# Designing an antibody against the BAZ1A bromodomain

The target is the bromodomain of human BAZ1A: GGVHELSAFEQLVVELVRHDDSWPFLKLVSKIQVPDYYDIIKKPIALNIIREKVNKCEYKLASEFIDDIELMFSNCFEYNPRNTSEAKAGTRLQAFFHIQAQKL

The starting antibody Fv, numbered sequentially along each chain: VH: QVQLVESGGGVVQPGRSLRLSCAASGFTFSSYAMHWVRQAPGKGLEWVAVISYEGSDKYSVDSVKGRFTISRDNSKNTLFLQMNSLRAEDTAVYYCARIPYYSMGTYFDPWGQGTTVTVSS VL: QSVLTQPPSVSAAPGQKVTISCSGSSSNIGNEYVSWYQQLPGTAPKLLIYENNKRPSGIPDRFSGSKSGTSTTLGITGLQTGDEADYYCATWDDSLSGYVFGGGTKLTVL

Co-folded model of the target and the binder:
């Protein structure tokens, strides 16, 4: 929880957003574009929401921050079959996240 | 084979109504969101409306909102477009189209052959 | 609307190559997958390219797609008279919360 920890969370989110495979995760899925998404995914989350939570100091523990990012990937894998472009991007970005998260 | 066949088009006066149908076959219709896309004579394509697989969520473009209603009957594998208060600018070929499941709403495949609506004043 | 801009027409001889451009913005092509559709005269549109550069089964590899920034391009090599059609780019537009199509490009094979 200190100022240093919040800065580390912000830096990690920025690195995720810059990654080439971030495109499925930048914002919440549009209900108009994918009308049935929210019938399957009950706890939606995206990088812009996580970044806002960091900015508002809503994460009290590093584990809470990590849990939201892992939820983001879990939603991707739950909705999208393994061989889809979205799931493949999720796999690569999650691997990148695990490397970056070692710095926490 | 996956097919979509539209019907119900015709020539009507402004202010009148028409109901378009789209018969689906060759796939599990109740698993897919369905769309209407139209094409005015000599013009490009314009997305009109979408309905979720169970029919509970519906959206349409502003130019037809309040006048057109998309609906479906999954027991008959049929998509509908109720068009009220028709205007000259609604003159078009109307296509039904599917977005494949797991595509994340990124492309239409297949399209029906279309049905023509002419609104003449 | 004219959110996606395509040239109104292109032409080339049989056997030649042609490209069809499609320009948009960051609210559409810049951050969304692009698809391309072929519409032969008097027929419905048919999916030609999806996810910027992928071909569905049955579409020959002489059709190709690419995307750079806020622009996308359809390439057609080995032109045949049967390729004479209208071609449309399409994508989701996040600011409009809707699908947008280009105005279409008429390809003439001379």
């Amino acid at each position: 929880g200190g100022v240093h920890e919040l800065s580390a969370f912000e830096q990690l989110v920025v690195e995720l957003v810059r990654h080439d495979d971030s495109w499925p995760f930048l914002k919440l899925v549009s209900k108009i574009q994918v009308p049935d998404y929210y019938d399957i995914i009950k706890k939606p989350i995206a990088l812009n929401i996580i970044r806002e939570k960091v900015n508002k100091c809503e994460y009290k523990l590093a584990s809470e921050f990590i849990d939201d990012i892992e939820l983001m990937f879990s939603n991707c894998f739950e909705y999208n079959p393994r061989n889809t472009s979205e799931a493949k991007a999720g796999t690569r970005l999650q691997a990148f996240f695990h490397i970056q998260a070692q710095k926490l | 084979q996956v097919q979509l066949v539209e019907s119900g088009g015709g020539v009507v006066q402004p202010g009148r109504s028409l109901r378009l149908s789209c018969a689906a076959s060759g796939f599990t219709f109740s698993s897919y969101a369905m769309h209407w896309v139209r094409q005015a004579p000599g013009k490009g394509l314009e997305w009109v409306a979408v309905i979720s697989y169970e029919g509970s969520d519906k959206y349409s473009v502003d130019s037809v909102k309040g006048r057109f209603t998309i609906s479906r009957d999954n027991s008959k594998n049929t998509l509908f477009l109720q068009m009220n208060s028709l205007r000259a600018e609604d003159t078009a070929v109307y296509y039904c189209a599917r977005i494949p499941y797991y595509s994340m709403g990124t492309y239409f495949d297949p399209w029906g052959q279309g049905t023509t609506v002419t609104v003449s004043s | 609307q004219s959110v996606l801009t395509q040239p109104p027409s292109v032409s080339a001889a049989p056997g030649q190559k042609v490209t069809i451009s499609c320009s948009g913005s960051s609210s559409n092509i810049g951050n969304e997958y692009v698809s391309w559709y072929q519409q032969l005269p008097g027929t419905a549109p048919k999916l030609l390219i999806y996810e910027n550069n992928k071909r569905p089964s049955g579409i020959p590899d002489r059709f190709s797609g690419s995307k750079s920034g806020t622009s996308t391009t359809l390439g057609i090599t080995g032109l045949q008279t049967g390729d004479e059609a209208d071609y449309y780019c399409a994508t989701w537009d996040d600011s409009l919360s809707g699908y947008v199509f280009g105005g279409g490009t008429k390809l003439t094979v001379l």

All structures and binding effects described here are computed, not measured.

## Heavy-chain CDR3 and the neighboring light-chain loops

The first variant combines heavy-chain M104R with light-chain Y33F and S97D. Met104 lies against target Val29, Tyr37, Tyr79 and Glu86, Tyr33 rests on target Trp23, and Ser97 grazes target Ile32. Computed binding goes up, and all three swaps are kept. Arg104 hydrogen-bonds to the target's Trp23 backbone and, through its own backbone, to Glu86. Phe33 adds contact with target Ser85, and Asp97 settles against Ile32. Either the polar bonds or the closer packing could explain the gain.

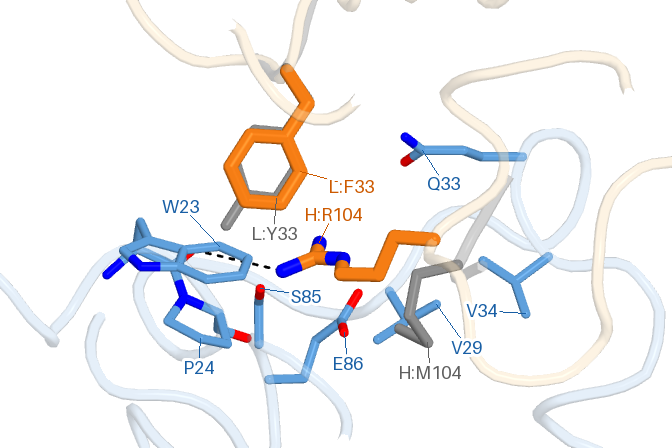
Heavy-chain M104R and light-chain Y33F near target Trp23, Ser85 and Glu86, with old side chains gray, new ones orange and target residues blue. Only one of the repeated predictions is pictured each time, with dashes for its possible hydrogen bonds; a bond that most other predictions lack is treated as absent in the text.

Light-chain F33W and D97S change the ring on target Trp23 and Ser85 and the aspartate on target Ile32. Predicted affinity is lower. Trp33 also reaches target Glu86, but Ser97 hardly meets Ile32, and heavy-chain Arg104 loses its bond to Trp23. The larger ring may disturb the arginine.

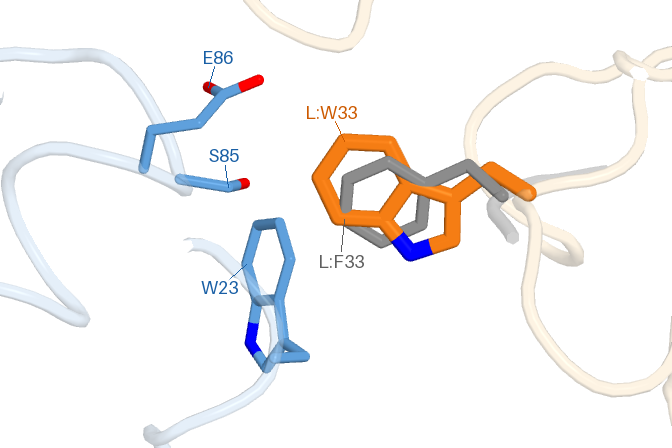
Light-chain F33W beside target Trp23, Ser85 and Glu86.

Heavy-chain E54K replaces a glutamate near the like-charged target Asp39, while light-chain F33Y and D97S restore the starting residues. The modelled interaction gets slightly weaker. Lys54 only brushes Asp39, and the two light-chain positions lose their packing against target Ser85 and Ile32, perhaps outweighing any relief of repulsion.

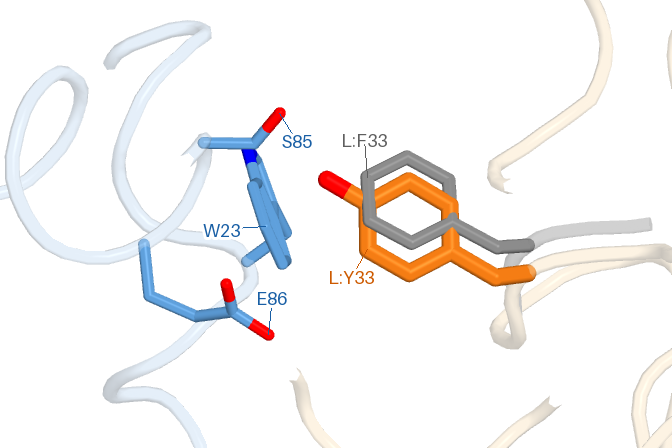
Light-chain F33Y beside target Trp23, Ser85 and Glu86.

The same two reversions accompany heavy-chain S103A, at a serine that skims target Glu86. Computed binding goes down. Ala103 makes equally little contact, the light-chain packing again loosens, and heavy-chain Arg104 loses its bond to target Trp23. The hydroxyl's own contribution cannot be separated out.

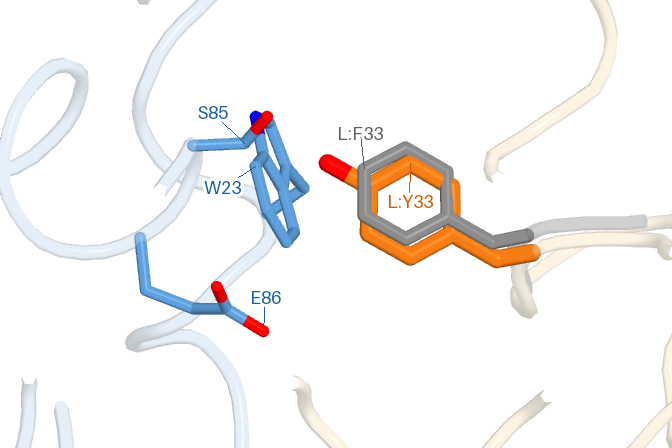
Light-chain F33Y with target Trp23, Ser85 and Glu86.

Heavy-chain Y102W, again with light-chain F33Y and D97S, enlarges a ring lying on target Pro81 and Thr84. The combination is predicted to be damaging. Trp102 finds no new partners. Every variant since the first has given up both Phe33 and Asp97, suggesting that at least one matters, and both stay in the best design so far.

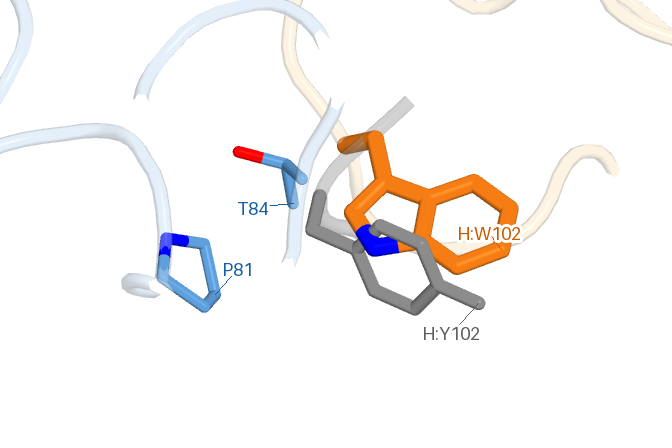
Heavy-chain Y102W against target Pro81 and Thr84.

Heavy-chain V50W and R104V replace a valine on target Pro35 and the arginine bonded to target Trp23 and Glu86. Predicted affinity falls. The antibody shifts, with Trp50 meeting target Lys31 and Ile32 and Val104 merely resting on Glu86. Heavy-chain CDR2 gains contacts while the light chain loses some. Added bulk, lost hydrogen bonds or both may be responsible.

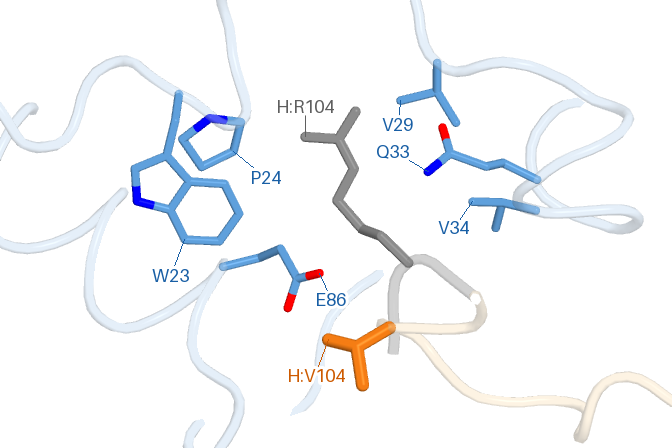
Heavy-chain R104V among target Trp23, Pro24, Val29 and Glu86.

## The rim of the interface and target Ser85

Heavy-chain S31R, S56K and I99K come with light-chain G98A. Ser56 grazes target Asp39, and the others have no lasting target contact. The modelled interaction gets stronger, and all four swaps carry forward. Of the new residues, only Lys99 even brushes the target, at Gln33. Elsewhere, heavy-chain Tyr101 gains a backbone hydrogen bond to target Tyr79 and light-chain Tyr99 closes onto Gln33, although contacts with target Pro35 and Trp23 are lost. The benefit may be indirect, through loop shape or charge.

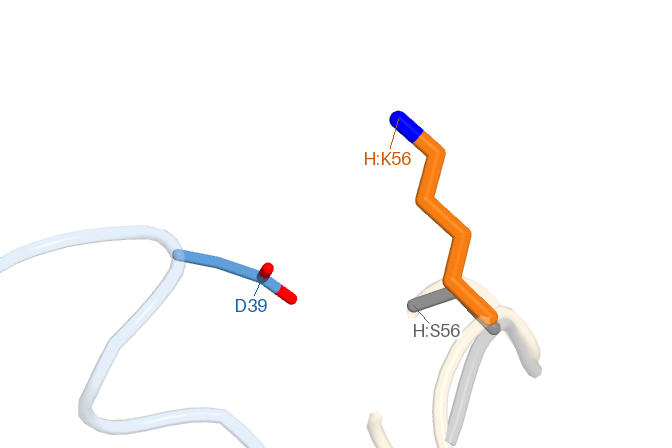
Heavy-chain S56K near target Asp39.

Heavy-chain R31S and K56S join light-chain N31D, all at positions without a steady target partner. Computed binding dips slightly. Heavy-chain Tyr101 loses its bond to target Tyr79, and its neighbor Tyr102 leaves target Thr84, so these outlying residues may influence how CDR3 sits.

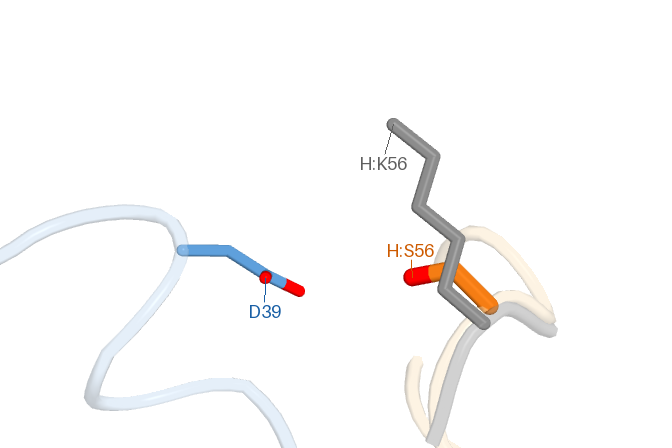
Heavy-chain K56S near target Asp39.

The same heavy-chain reversions are next paired with light-chain E51Y, at a glutamate that hydrogen-bonds to target Ser85. Predicted affinity is far lower. Tyr51 contacts target Trp23 and bonds to target Glu86, but Ser85 loses both the glutamate's bond and its contact with light-chain Phe33. Since the previous variant costs little, the bulky tyrosine is the likely cause.

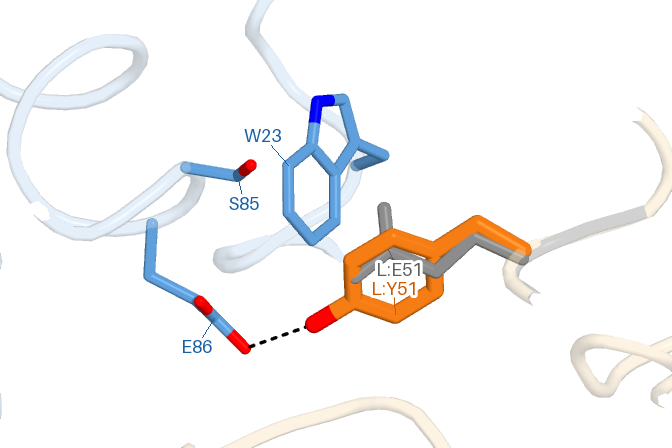
Light-chain E51Y near target Trp23, Ser85 and Glu86, with the old binder laid onto the new pose.

## The loops facing target Lys31 to Asp39

Heavy-chain Y101S and G105A are combined with light-chain E32H. Tyr101 touches target Ile40 and bonds to Tyr79, Gly105 skims target Glu86, and Glu32 hydrogen-bonds to target Gln33. The swaps are predicted to be tolerated, with no real gain, and are not kept. All three new residues make only glancing contacts. Fresh contacts from other heavy-chain residues to target Pro35, Tyr79 and Glu86 may compensate.

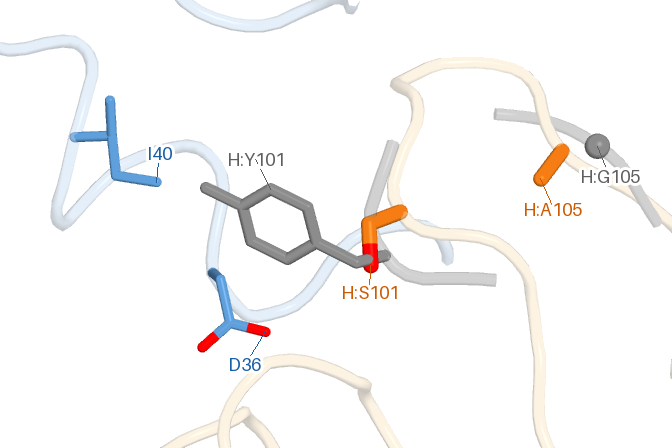
Heavy-chain Y101S and G105A with target Asp36 and Ile40.

Heavy-chain Y101S and G105A return alongside heavy-chain E54S and D57E. Glu54 now has no steady partner, while Asp57 sits near target Asp39. Computed binding goes up slightly, making this the best design so far. Ser54 grazes target Asp36, Glu57 still faces a like charge, and heavy-chain Tyr102 and Ser103 gain contact with target Glu86 and Tyr37, respectively. Removing a negative charge near the target's aspartates may help.

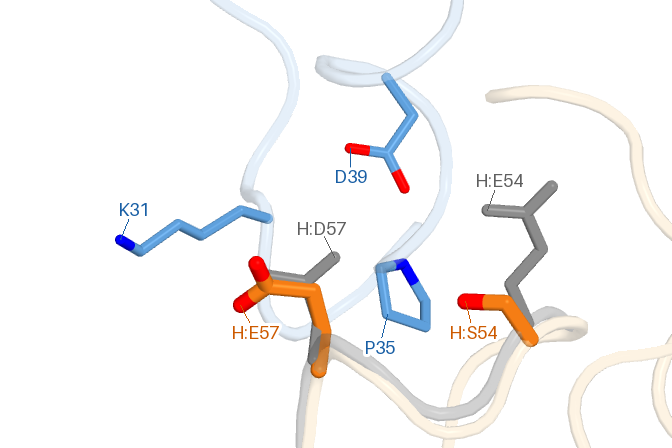
Heavy-chain D57E and E54S near target Lys31, Pro35 and Asp39.

The next variant makes heavy-chain E57D and Y107H and light-chain E32H. Glu57 lies near target Asp39, Tyr107 has no stable contact, and Glu32 now only brushes target Lys27 and Gln33. Predicted affinity is higher, and the swaps are kept. Asp57 remains near Asp39 but forms a salt bridge with target Lys31. The histidines offer little contact, so the shorter acid's placement is a plausible, though unisolated, explanation.

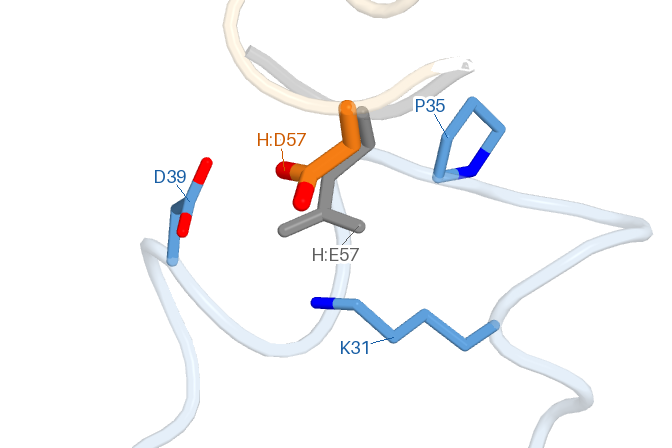
Heavy-chain E57D near target Lys31, Pro35 and Asp39.

## Positions outside the contact surface

Heavy-chain R31S and H107W and light-chain S35A alter residues with no regular hold on the target. Computed binding is about the same, and the swaps are set aside. Their replacements form no steady contacts either, which fits a neutral result.

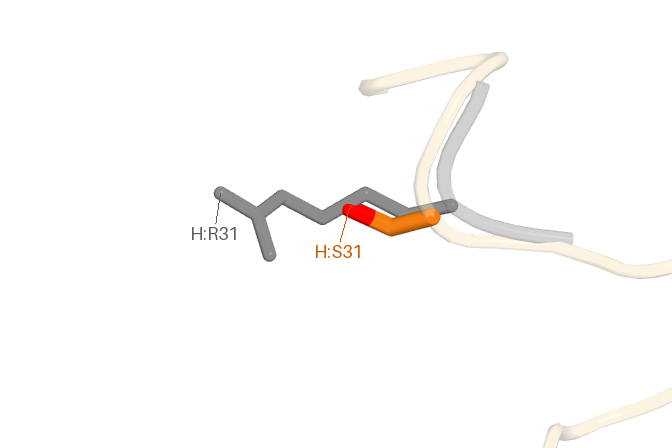
Heavy-chain R31S, with no target residue close enough to draw.

Heavy-chain R31S is then tried alone, removing the same unpartnered arginine. The modelled interaction gets slightly weaker, so Arg31 stays. Contacts do not explain this, though long-range attraction to acidic target residues might.

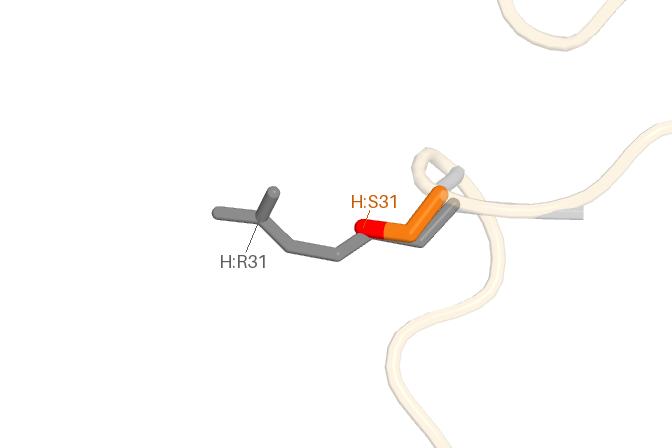
Heavy-chain R31S, without nearby target residues.

## Around target Gln33 and Pro35

Light-chain Y99Q replaces a tyrosine that lies against target Gln33 and hydrogen-bonds to its backbone. Predicted affinity is essentially unchanged, and Tyr99 is retained. Gln99 makes no lasting contact, but heavy-chain Lys99 now bonds to the Gln33 backbone, possibly covering the loss.

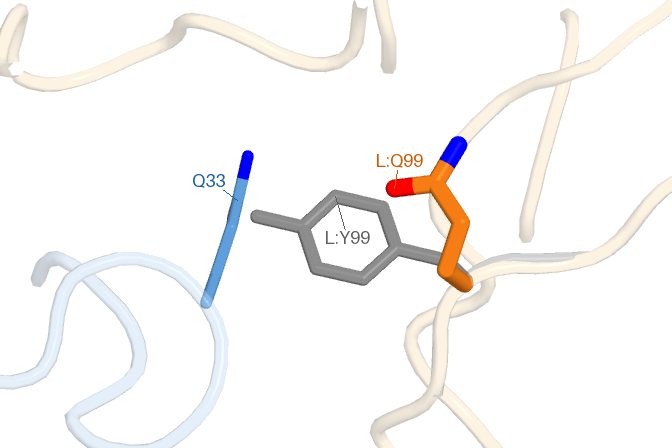
Light-chain Y99Q beside target Gln33.

Heavy-chain A33H and light-chain D97G change residues resting on target Pro35 and Ile32, respectively. The pair is predicted to be very damaging. His33 keeps Pro35 and bonds to target Asp36, but heavy-chain Tyr53 loses its backbone bond to Asp36, and heavy-chain Asp57 loses its salt bridge. Gly97 scarcely reaches Ile32. Crowding by histidine and lost packing at glycine may both contribute.

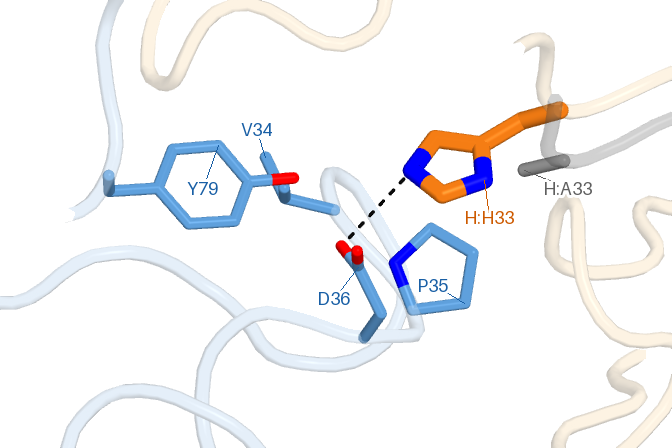
Heavy-chain A33H among target Val34, Pro35, Asp36 and Tyr79.

## What the target wants from a binder

The best design overall is the variant that adds heavy-chain E57D and Y107H and light-chain E32H, and its predicted affinity is far higher than at the start. In total it carries heavy-chain S31R, E54S, S56K, I99K, Y101S, M104R, G105A and Y107H, and light-chain E32H, Y33F, S97D and G98A.

Its sequence is: VH: QVQLVESGGGVVQPGRSLRLSCAASGFTFSRYAMHWVRQAPGKGLEWVAVISYSGKDKYSVDSVKGRFTISRDNSKNTLFLQMNSLRAEDTAVYYCARKPSYSRATHFDPWGQGTTVTVSS VL: QSVLTQPPSVSAAPGQKVTISCSGSSSNIGNHFVSWYQQLPGTAPKLLIYENNKRPSGIPDRFSGSKSGTSTTLGITGLQTGDEADYYCATWDDSLDAYVFGGGTKLTVL

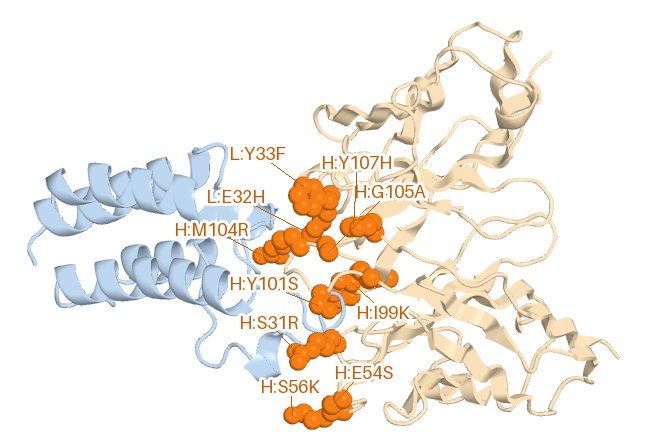
The final complex, with the target pale blue, the binder pale orange and side chains that differ from the start as orange spheres.

In heavy-chain CDR3, the predictions favor a long hydrogen-bond donor at 104. In the final model, Arg104 lies against target Trp23, Pro24, Val29 and Glu86 and bonds to the backbone of Pro24 and Lys27. Beside it, Ser103 bonds to target Asn80, and Tyr102 covers target Pro81 and Thr84.

Around target Pro35, they favor small heavy-chain side chains, Ala33 and Val50, with Tyr53 bonding through its backbone to target Asp36. Complementary charges complete this patch, as heavy-chain Asp57 pairs with target Lys31 and heavy-chain Lys56 with target Asp39.

On the light chain, the favored arrangement puts Phe33 on target Trp23, Trp92 and Asp97 on target Ile32, and Asp94 opposite target Lys27, with polar Glu51 and Lys54 bonded to target Ser85.

The predictions argue against bulky rings at light-chain 51 and heavy-chain 33 or 50, and against shrinking heavy-chain 104 or light-chain 97, although each is tested only alongside other swaps. They favor new contacts that leave the existing ones around target Ser85 and Asp36 intact.